The starting design is a nanobody (VHH) that sits against a largely helical surface of a DUF3253 domain-containing protein from leotiomyceta, touching it with all three of its binding loops, CDR1, CDR2 and CDR3. All structures and binding effects described here are predicted by computation, and none has been measured in a laboratory.

Target sequence: MPTPQNPLHTHLIRLLDARAYPKTICPSEVARALSASELQALDASEWRDVMPAIREAVWEMRDRGEVEIMQRGEVLGSEVGLEDVRGPIRVRLVRGNES

Starting nanobody: AVQLQASGGGFVQPGGSLRLSCAASGFTFSFRAMGWFRQAPGKEREFVSAISAVMGFTYYADSVKGRFTISRDNSKNTVYLQMNSLRAEDTATYYCARYKVVSGRGNSPPGGYDVWGQGTQVTVSS

In silico complex, binder last:
Amino acid sequence: MPTPQNPLHTHLIRLLDARAYPKTICPSEVARALSASELQALDASEWRDVMPAIREAVWEMRDRGEVEIMQRGEVLGSEVGLEDVRGPIRVRLVRGNES
Amino acid sequence: AVQLQASGGGFVQPGGSLRLSCAASGFTFSFRAMGWFRQAPGKEREFVSAISAVMGFTYYADSVKGRFTISRDNSKNTVYLQMNSLRAEDTATYYCARYKVVSGRGNSPPGGYDVWGQGTQVTVSS
């Protein structure tokens, strides 16, 4: 993808690629991976400030068929939008989708 | 102050190419989806292309798919529009714009954008 300089993209892809199927990551793993300098570059006071951007990126990937979003061990249906979800989510690459 | 400066327009023959640039300042560029719009005289501003902030996914109006490519370079705070196979109907003033919210796709009506560049003229001679 054309924006390799965004640290959120870098950490999201790295963590998804490193987590062996069927295991998952949570969005906060991506946020907590930011260094102090990366947080400053993103104008974020602390890692929680970037959680909305990470969740949006995850839904973008889901809409393209690249990841599954899960709650309580179940894959969320394609009709479930970001605004419909309450509580923690887990994310994993679709089986065989490695890059 | 938040600013967007579009450049790269000009005159070109049908079938030709141009590359537009939009330099951004005054905000955290890497967190904002960016878009290109165009407006011909007497017409409403129309969506051309957008690129999302985090993932860099691209979106295109049907009229430009396969001919135009949007890209961004976060290290230079710049978004680009490579326009190939230009046609007379591509003649317009092209505007770059910043999406209102930190996230999002950016492929939305002009009202989803809060900062606009001055525009750069593209003229494709028939």

Residues are numbered sequentially along each chain, not by an antibody scheme. In CDR1, the backbone of S30 hydrogen bonds to target N6, and F31 rests on target L42 and V50. In CDR2, V54 fits against target L8, H9, A53 and A57, while M55 meets target H9, I13, A57 and M61. Binder F57 lies across target E60, M61 and R64, and binder S52 and Y59 hydrogen bond to that same E60. In CDR3, S103 touches target E56, and R105 forms a salt bridge with target D63.

Round 1 makes the changes T28I and M55H, and the modelled interface deteriorates sharply. Binder T28 only grazes target L42 and D43, whereas M55 lies in the mostly nonpolar patch around target I13, A57 and M61. The variant cannot be placed on the target with confidence, so its contacts are unknown. A polar, rigid histidine ring may suit that patch less well than flexible methionine, but the effects of the two changes cannot be separated. The starting design stays in place.

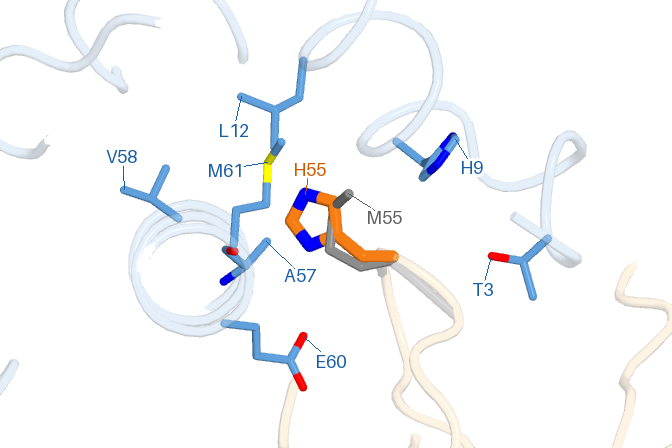
M55H, with the variant laid onto the earlier pose, showing the old side chain in gray, the new one in orange, and target residues including H9, A57 and M61 in blue. These views use one predicted model apiece and draw its polar contacts as dashes; some don't hold up in repeat predictions, and the text doesn't count them.

Round 2 tries V54S, which gives a poorer predicted binder. Valine presents a compact hydrocarbon surface to target L8, H9, A53 and A57, and with serine no reliable binding arrangement emerges. The smaller side chain probably gives up packing while bringing a hydroxyl into largely nonpolar surroundings. Valine is retained.

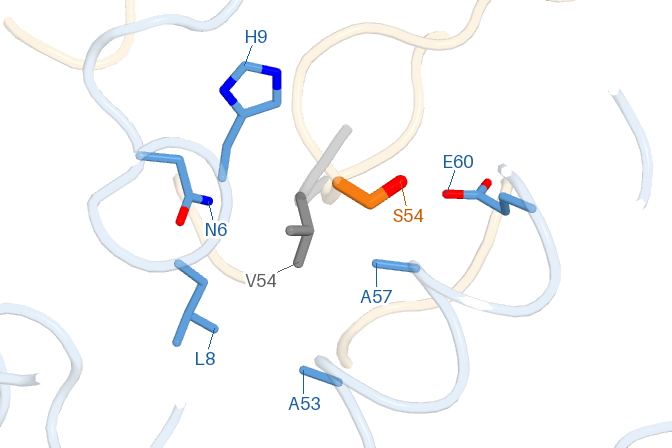
V54S near target L8, H9, A53 and A57, with the variant superimposed on the earlier pose.

In round 3, F31P leaves predicted binding about the same. Proline keeps the contact with target L42 but no longer reaches target V50. The nanobody also shifts: the backbone of its T58 bonds to target R64, its S103 meets target A53, and its R105 pairs with target E56. These gains may offset the loss of the aromatic ring, but the change is not carried forward.

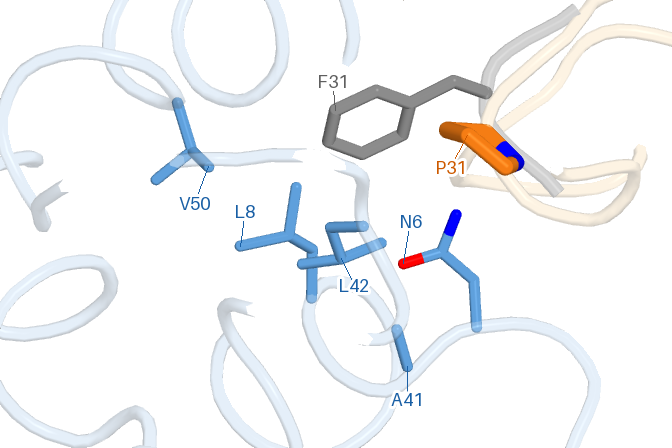
F31P beside target L8, L42 and V50.

Round 4 combines V54I with R105E, and the pair is computed to be unfavorable. Isoleucine adds bulk where valine meets target L8, H9, A53 and A57, while glutamate reverses the charge that pairs with target D63. The variant's placement is too uncertain to read new contacts from. Repulsion from this acidic part of the target is a plausible cause, though crowding at binder position 54 could contribute. Neither change is kept.

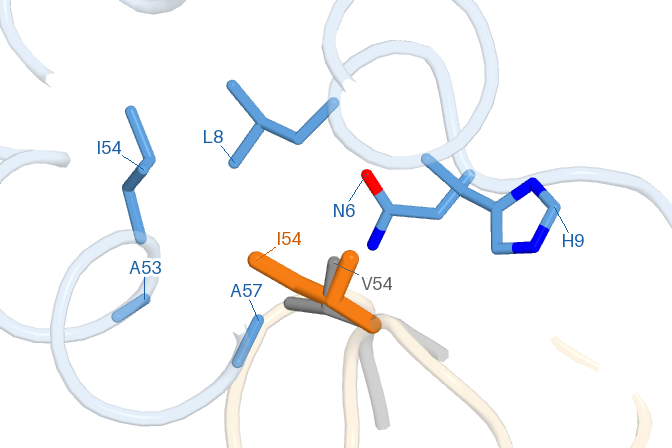
V54I among target L8, H9, A53 and A57.

With F31W in round 5, the modelled interface is neither better nor worse. Tryptophan preserves the packing on target L42 and V50, extends to target A44 and D49, and hydrogen bonds to the backbone of L42. Elsewhere, the backbone of binder S75 bonds to target Q5, and binder R105 touches target E60. The broader footprint brings no predicted advantage, so added contacts alone are a poor guide here. Phenylalanine stays.

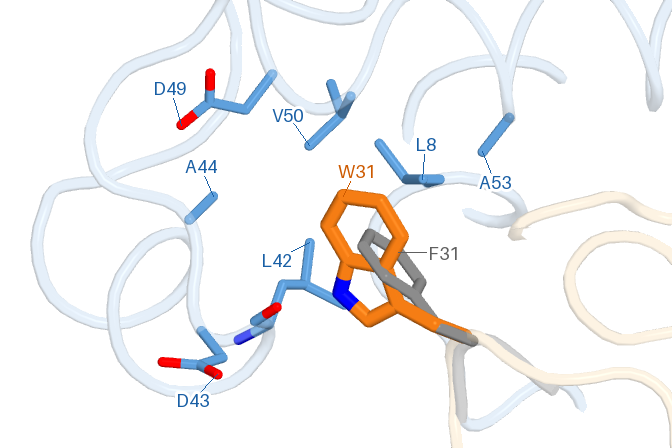
F31W with target L42, A44, D49 and V50.

Round 6 introduces G56I, which is expected to hurt. The glycine has no lasting contact with the target, and the variant has no dependable pose, so contacts do not explain the result. One possibility is that isoleucine, which branches right next to the backbone, restricts the shape CDR2 can adopt. The change is dropped.

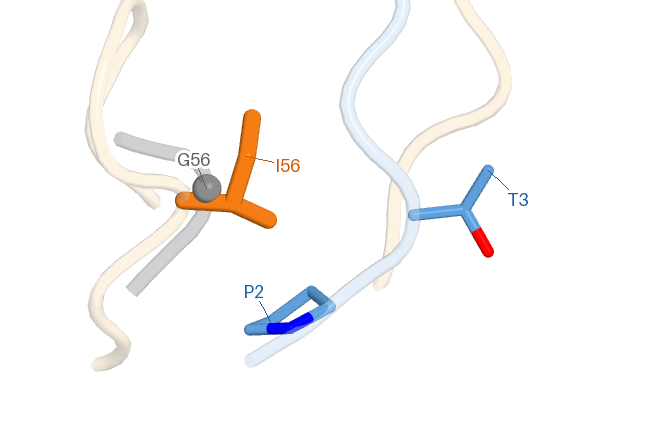
G56I near target P2 and T3.

Round 7 brings T28P and G106Y together, and the modelled interface improves. Where threonine only brushes target L42 and D43, proline settles against D43. Binder G106 has no steady partner, but tyrosine lies against target E56 and E60 and hydrogen bonds to them. The overall pose shifts as well. Proline may steady CDR1 while the ring covers more of the target helix, although this round cannot divide the credit. The variant, with both changes, becomes the best design so far.

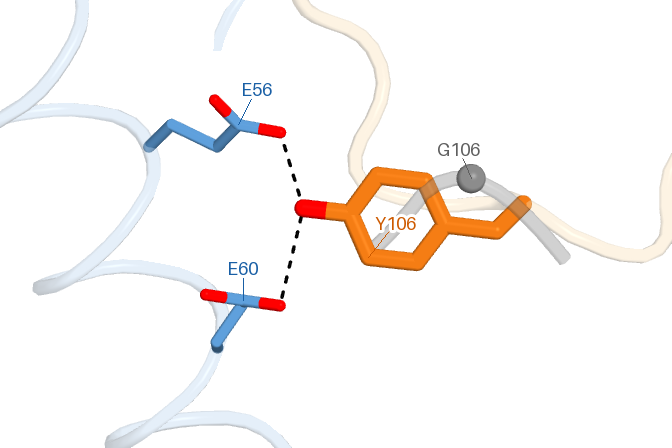
G106Y beside target E56 and E60, with the old binder laid onto the new pose.

Round 8 applies A53M to this new design, yielding a poorer predicted binder. Binder position 53 bonds to target N6 through its backbone with either side chain, and methionine adds no target packing of its own. Binder Y99 gains contact with target E56, but binder S30 loses its backbone bond to target N6. The longer side chain may disturb the way CDR1 and CDR2 sit together, and alanine is retained.

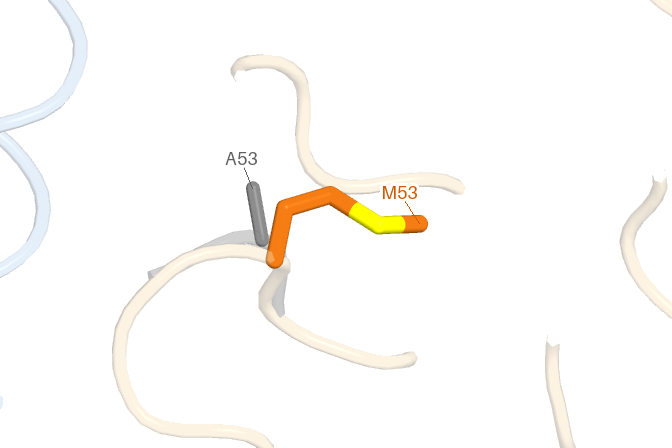
The binder change A53M, with no target residue near enough to be drawn.

In round 9, M55L and Y59S together are computed to be strongly unfavorable. In the best design so far, M55 contacts target H9, A57 and M61, and Y59 hydrogen bonds to target E60. No trustworthy pose is found for the variant. Branched leucine may fit the methionine site poorly, and serine is probably too short to reach the glutamate. Either or both could be responsible, and both are discarded.

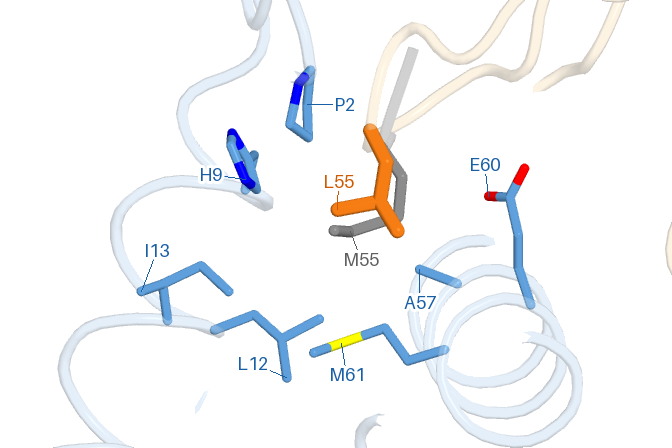
M55L among target H9, I13, A57 and M61.

Round 10 tests G56L, with essentially no effect on predicted binding. Like glycine, leucine makes no persistent contact with the target. The position can evidently accept a side chain, which fits the idea that isoleucine's branching is the difficulty in round 6, although the two changes are made in different backgrounds. Glycine remains.

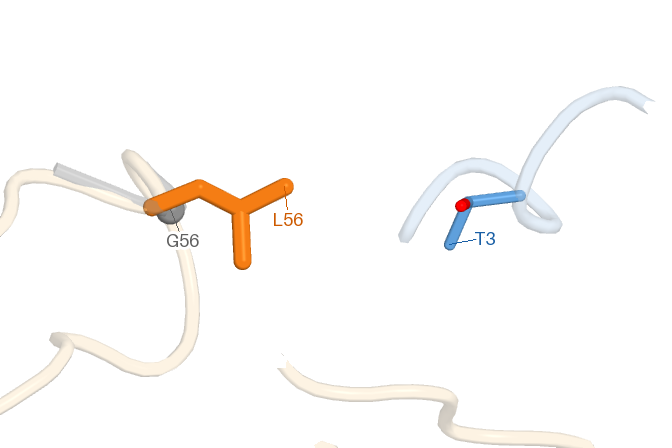
G56L near target T3.

Round 11 pairs V54I with M55F, and the modelled interface deteriorates. Isoleucine touches the same target residues as valine, and phenylalanine adds target L12 and I13 to methionine's partners. Binder Y99 and V101 now meet target E56, and binder V102 makes a backbone-to-backbone bond with target E83, but the bond from binder Y59 to target E60 disappears. The extra bulk may push CDR2 away from its preferred seating. Neither change can be blamed alone, and neither is kept.

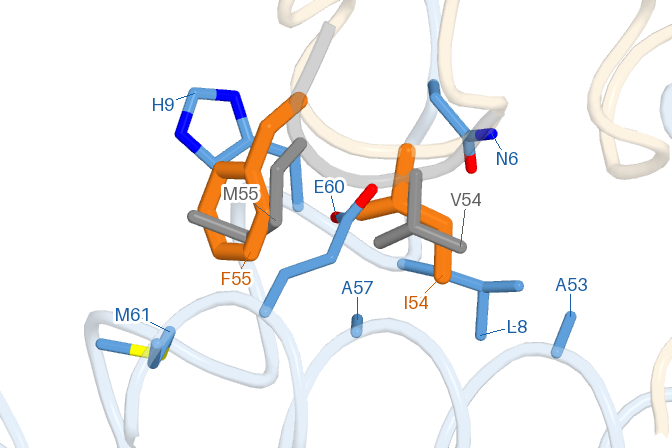
M55F and V54I with target L8, H9, A53, A57 and M61.

Round 12 makes the change Y106F and produces a better predicted binder. Removing the hydroxyl eliminates the hydrogen bonds to target E56 and E60, yet the ring still rests on both residues, and binder F31 picks up contact with target D49. The useful part of tyrosine therefore seems to be its ring, which can lie along the hydrocarbon stems of glutamates. A hydrogen bond at an interface does not always repay the cost of taking its partners out of water. F106 joins the best design so far.

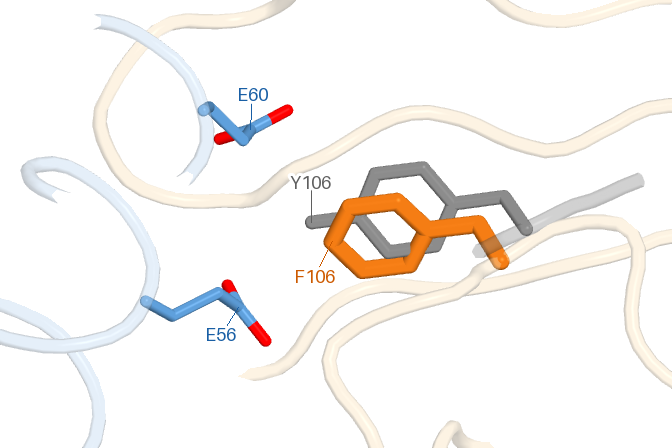
Y106F against target E56 and E60.

In round 13, the combination of S30D and S52G is expected to hurt badly. Binder S30 bonds to target N6 through its backbone and leans on target L42, whereas aspartate only skims target N6, A41 and L42. Glycine lacks the hydroxyl that links binder S52 to target E60. In addition, binder R105 comes close to the like-charged target R62, and binder F31 loses target D49. Loosening CDR1 and CDR2 at once could account for the size of the effect, and both serines are retained.

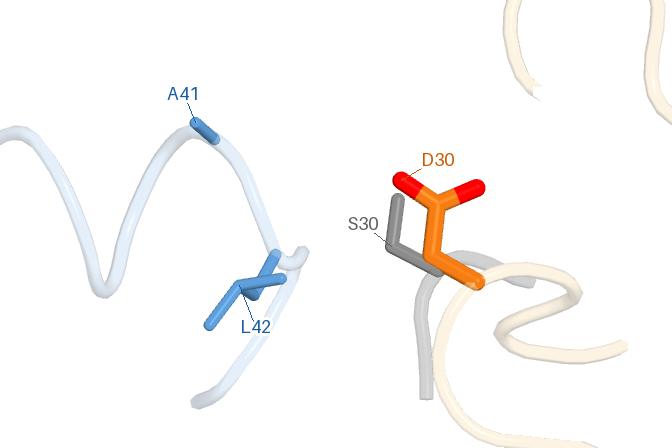
S30D beside target A41 and L42.

Round 14 tries S52K, and the result is a much poorer predicted binder. Lysine might seem a natural partner for target E60, to which the serine hydrogen bonds, but the variant cannot be positioned reliably. There is probably too little room for so long a side chain, whatever its charge. The change is set aside.

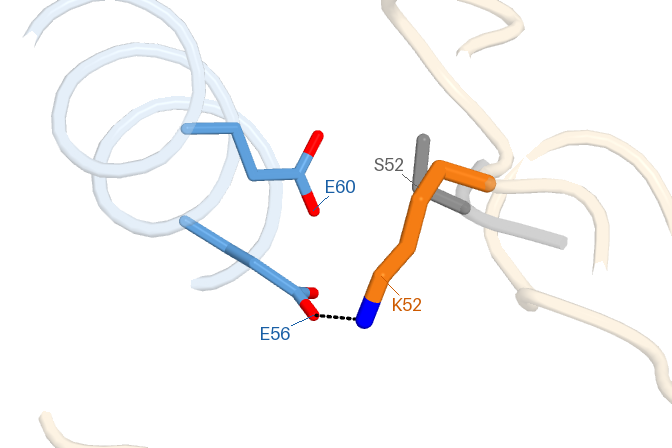
S52K near target E56 and E60.

Round 15 places S52F at the same site, and the modelled interface deteriorates severely. Phenylalanine cannot replace serine's hydrogen bond to target E60, and again no convincing pose appears. That a charged chain and an aromatic ring fare alike suggests that their size is a shared problem. Serine stays.

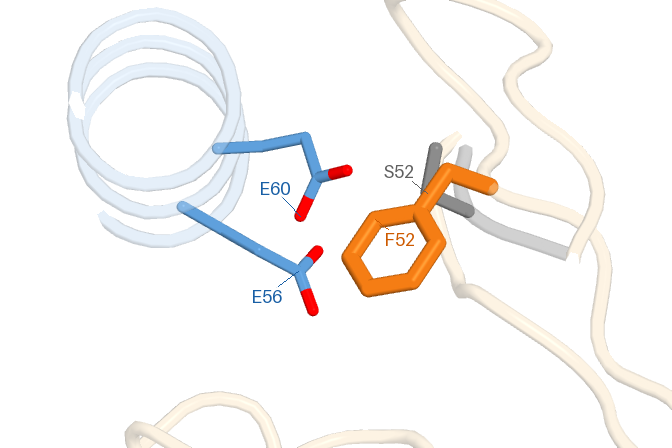
S52F near target E56 and E60.

In round 16, F31L is computed to be strongly favorable. Phenylalanine at this stage spreads over target L42, A44, D49, V50 and A53, while leucine touches only target L42, V50 and A53. The shorter contact list does not itself explain the gain. Leucine may simply match the shape of this nonpolar patch better, since neither proline nor tryptophan offers an advantage in the starting background. L31 is carried into the best design so far.

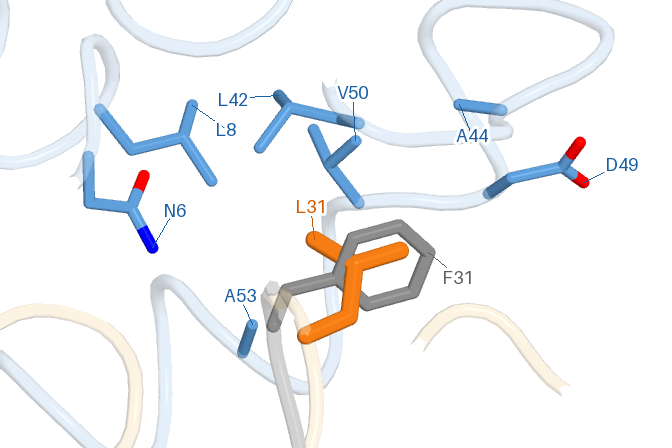
F31L among target L42, A44, D49, V50 and A53.

Round 17 examines Y59N, which is expected to hurt. Tyrosine hydrogen bonds to target E60, whereas asparagine makes only a glancing contact with target R64. Binder F57 gains packing on target M61, apparently without making up the loss. Asparagine can donate hydrogen bonds too, so the likely shortcoming is reach. Tyrosine is kept.

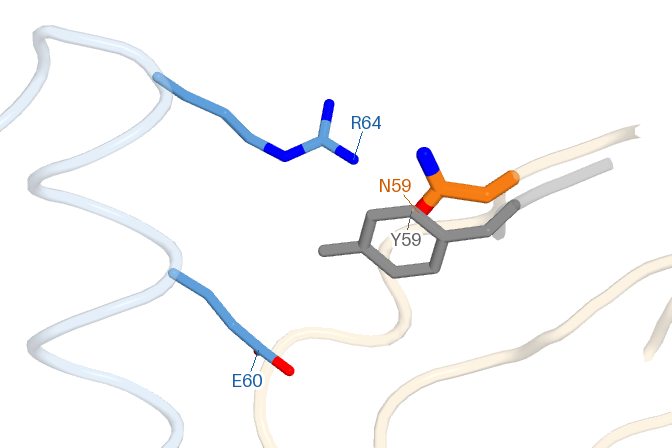
Y59N with target E60 and R64.

Round 18 restores the starting residue with P28T, giving a poorer predicted binder. Threonine contacts target L42 as well as D43, while proline contacts only D43, so the extent of packing is not an obvious explanation. Proline's constrained backbone may hold CDR1 in a suitable shape. This reversal isolates one of the changes from round 7 and shows that P28 contributes in its own right in the present design, where it remains.

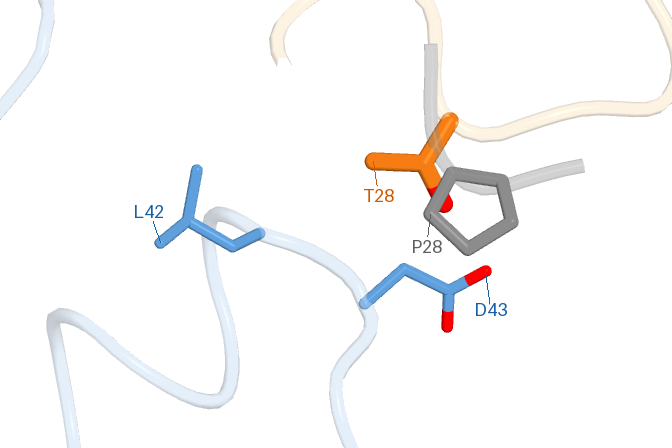
P28T beside target L42 and D43.

With S52N in round 19, the modelled interface deteriorates. Asparagine preserves the hydrogen bond to target E60 and also presses against that residue. The penalty is milder than with lysine or phenylalanine, consistent with a tight site where even a modestly larger hydrogen bond donor fits less comfortably. Serine is retained.

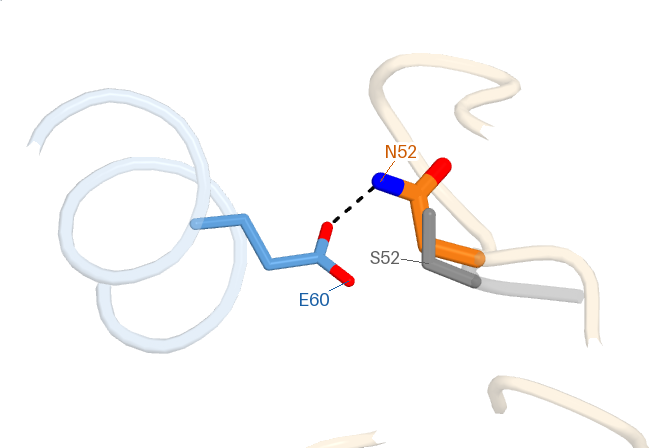
S52N next to target E60.

The best design overall is the one from round 16. It differs from the start by T28P, F31L and G106F, has a confidently modelled interface, and is a far better predicted binder.

Final nanobody: AVQLQASGGGFVQPGGSLRLSCAASGFPFSLRAMGWFRQAPGKEREFVSAISAVMGFTYYADSVKGRFTISRDNSKNTVYLQMNSLRAEDTATYYCARYKVVSGRFNSPPGGYDVWGQGTQVTVSS

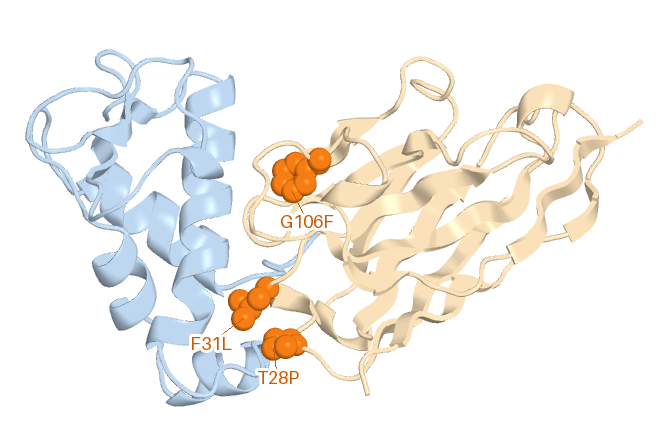
The whole final complex, with the target in pale blue, the binder in pale orange, and the side chains that differ from the start as orange spheres.

Against this target, the predictions favor well-fitted nonpolar side chains over the largest possible footprint. In CDR1, that means proline at position 28 beside target D43 and leucine at 31 on target L42, V50 and A53. In CDR2, valine at 54 and methionine at 55 cover the patch formed by target L8, H9, A53, A57 and M61, though methionine is only ever replaced alongside another change. In CDR3, phenylalanine is preferred to tyrosine at 106, where the ring lies over target E56 and E60.

The favored polar contacts center on target E60, which takes hydrogen bonds from a small serine at binder position 52 and a long-reaching tyrosine at 59, with binder F57 packed alongside. The best design also keeps the backbone bonds from its S30 and A53 to target N6 and the salt bridge from its R105 to target D63.

The predictions argue against enlarging binder positions 52 or 53, putting serine at 54 or isoleucine at 56, and shortening 59. Acidic residues at binder positions 30 and 105 also warrant caution, although each appears only within an unfavorable pair. Added contacts or hydrogen bonds are not enough to improve predicted binding, and the better guide appears to be whether a side chain has the size and shape to sit in its site without disturbing its neighbors.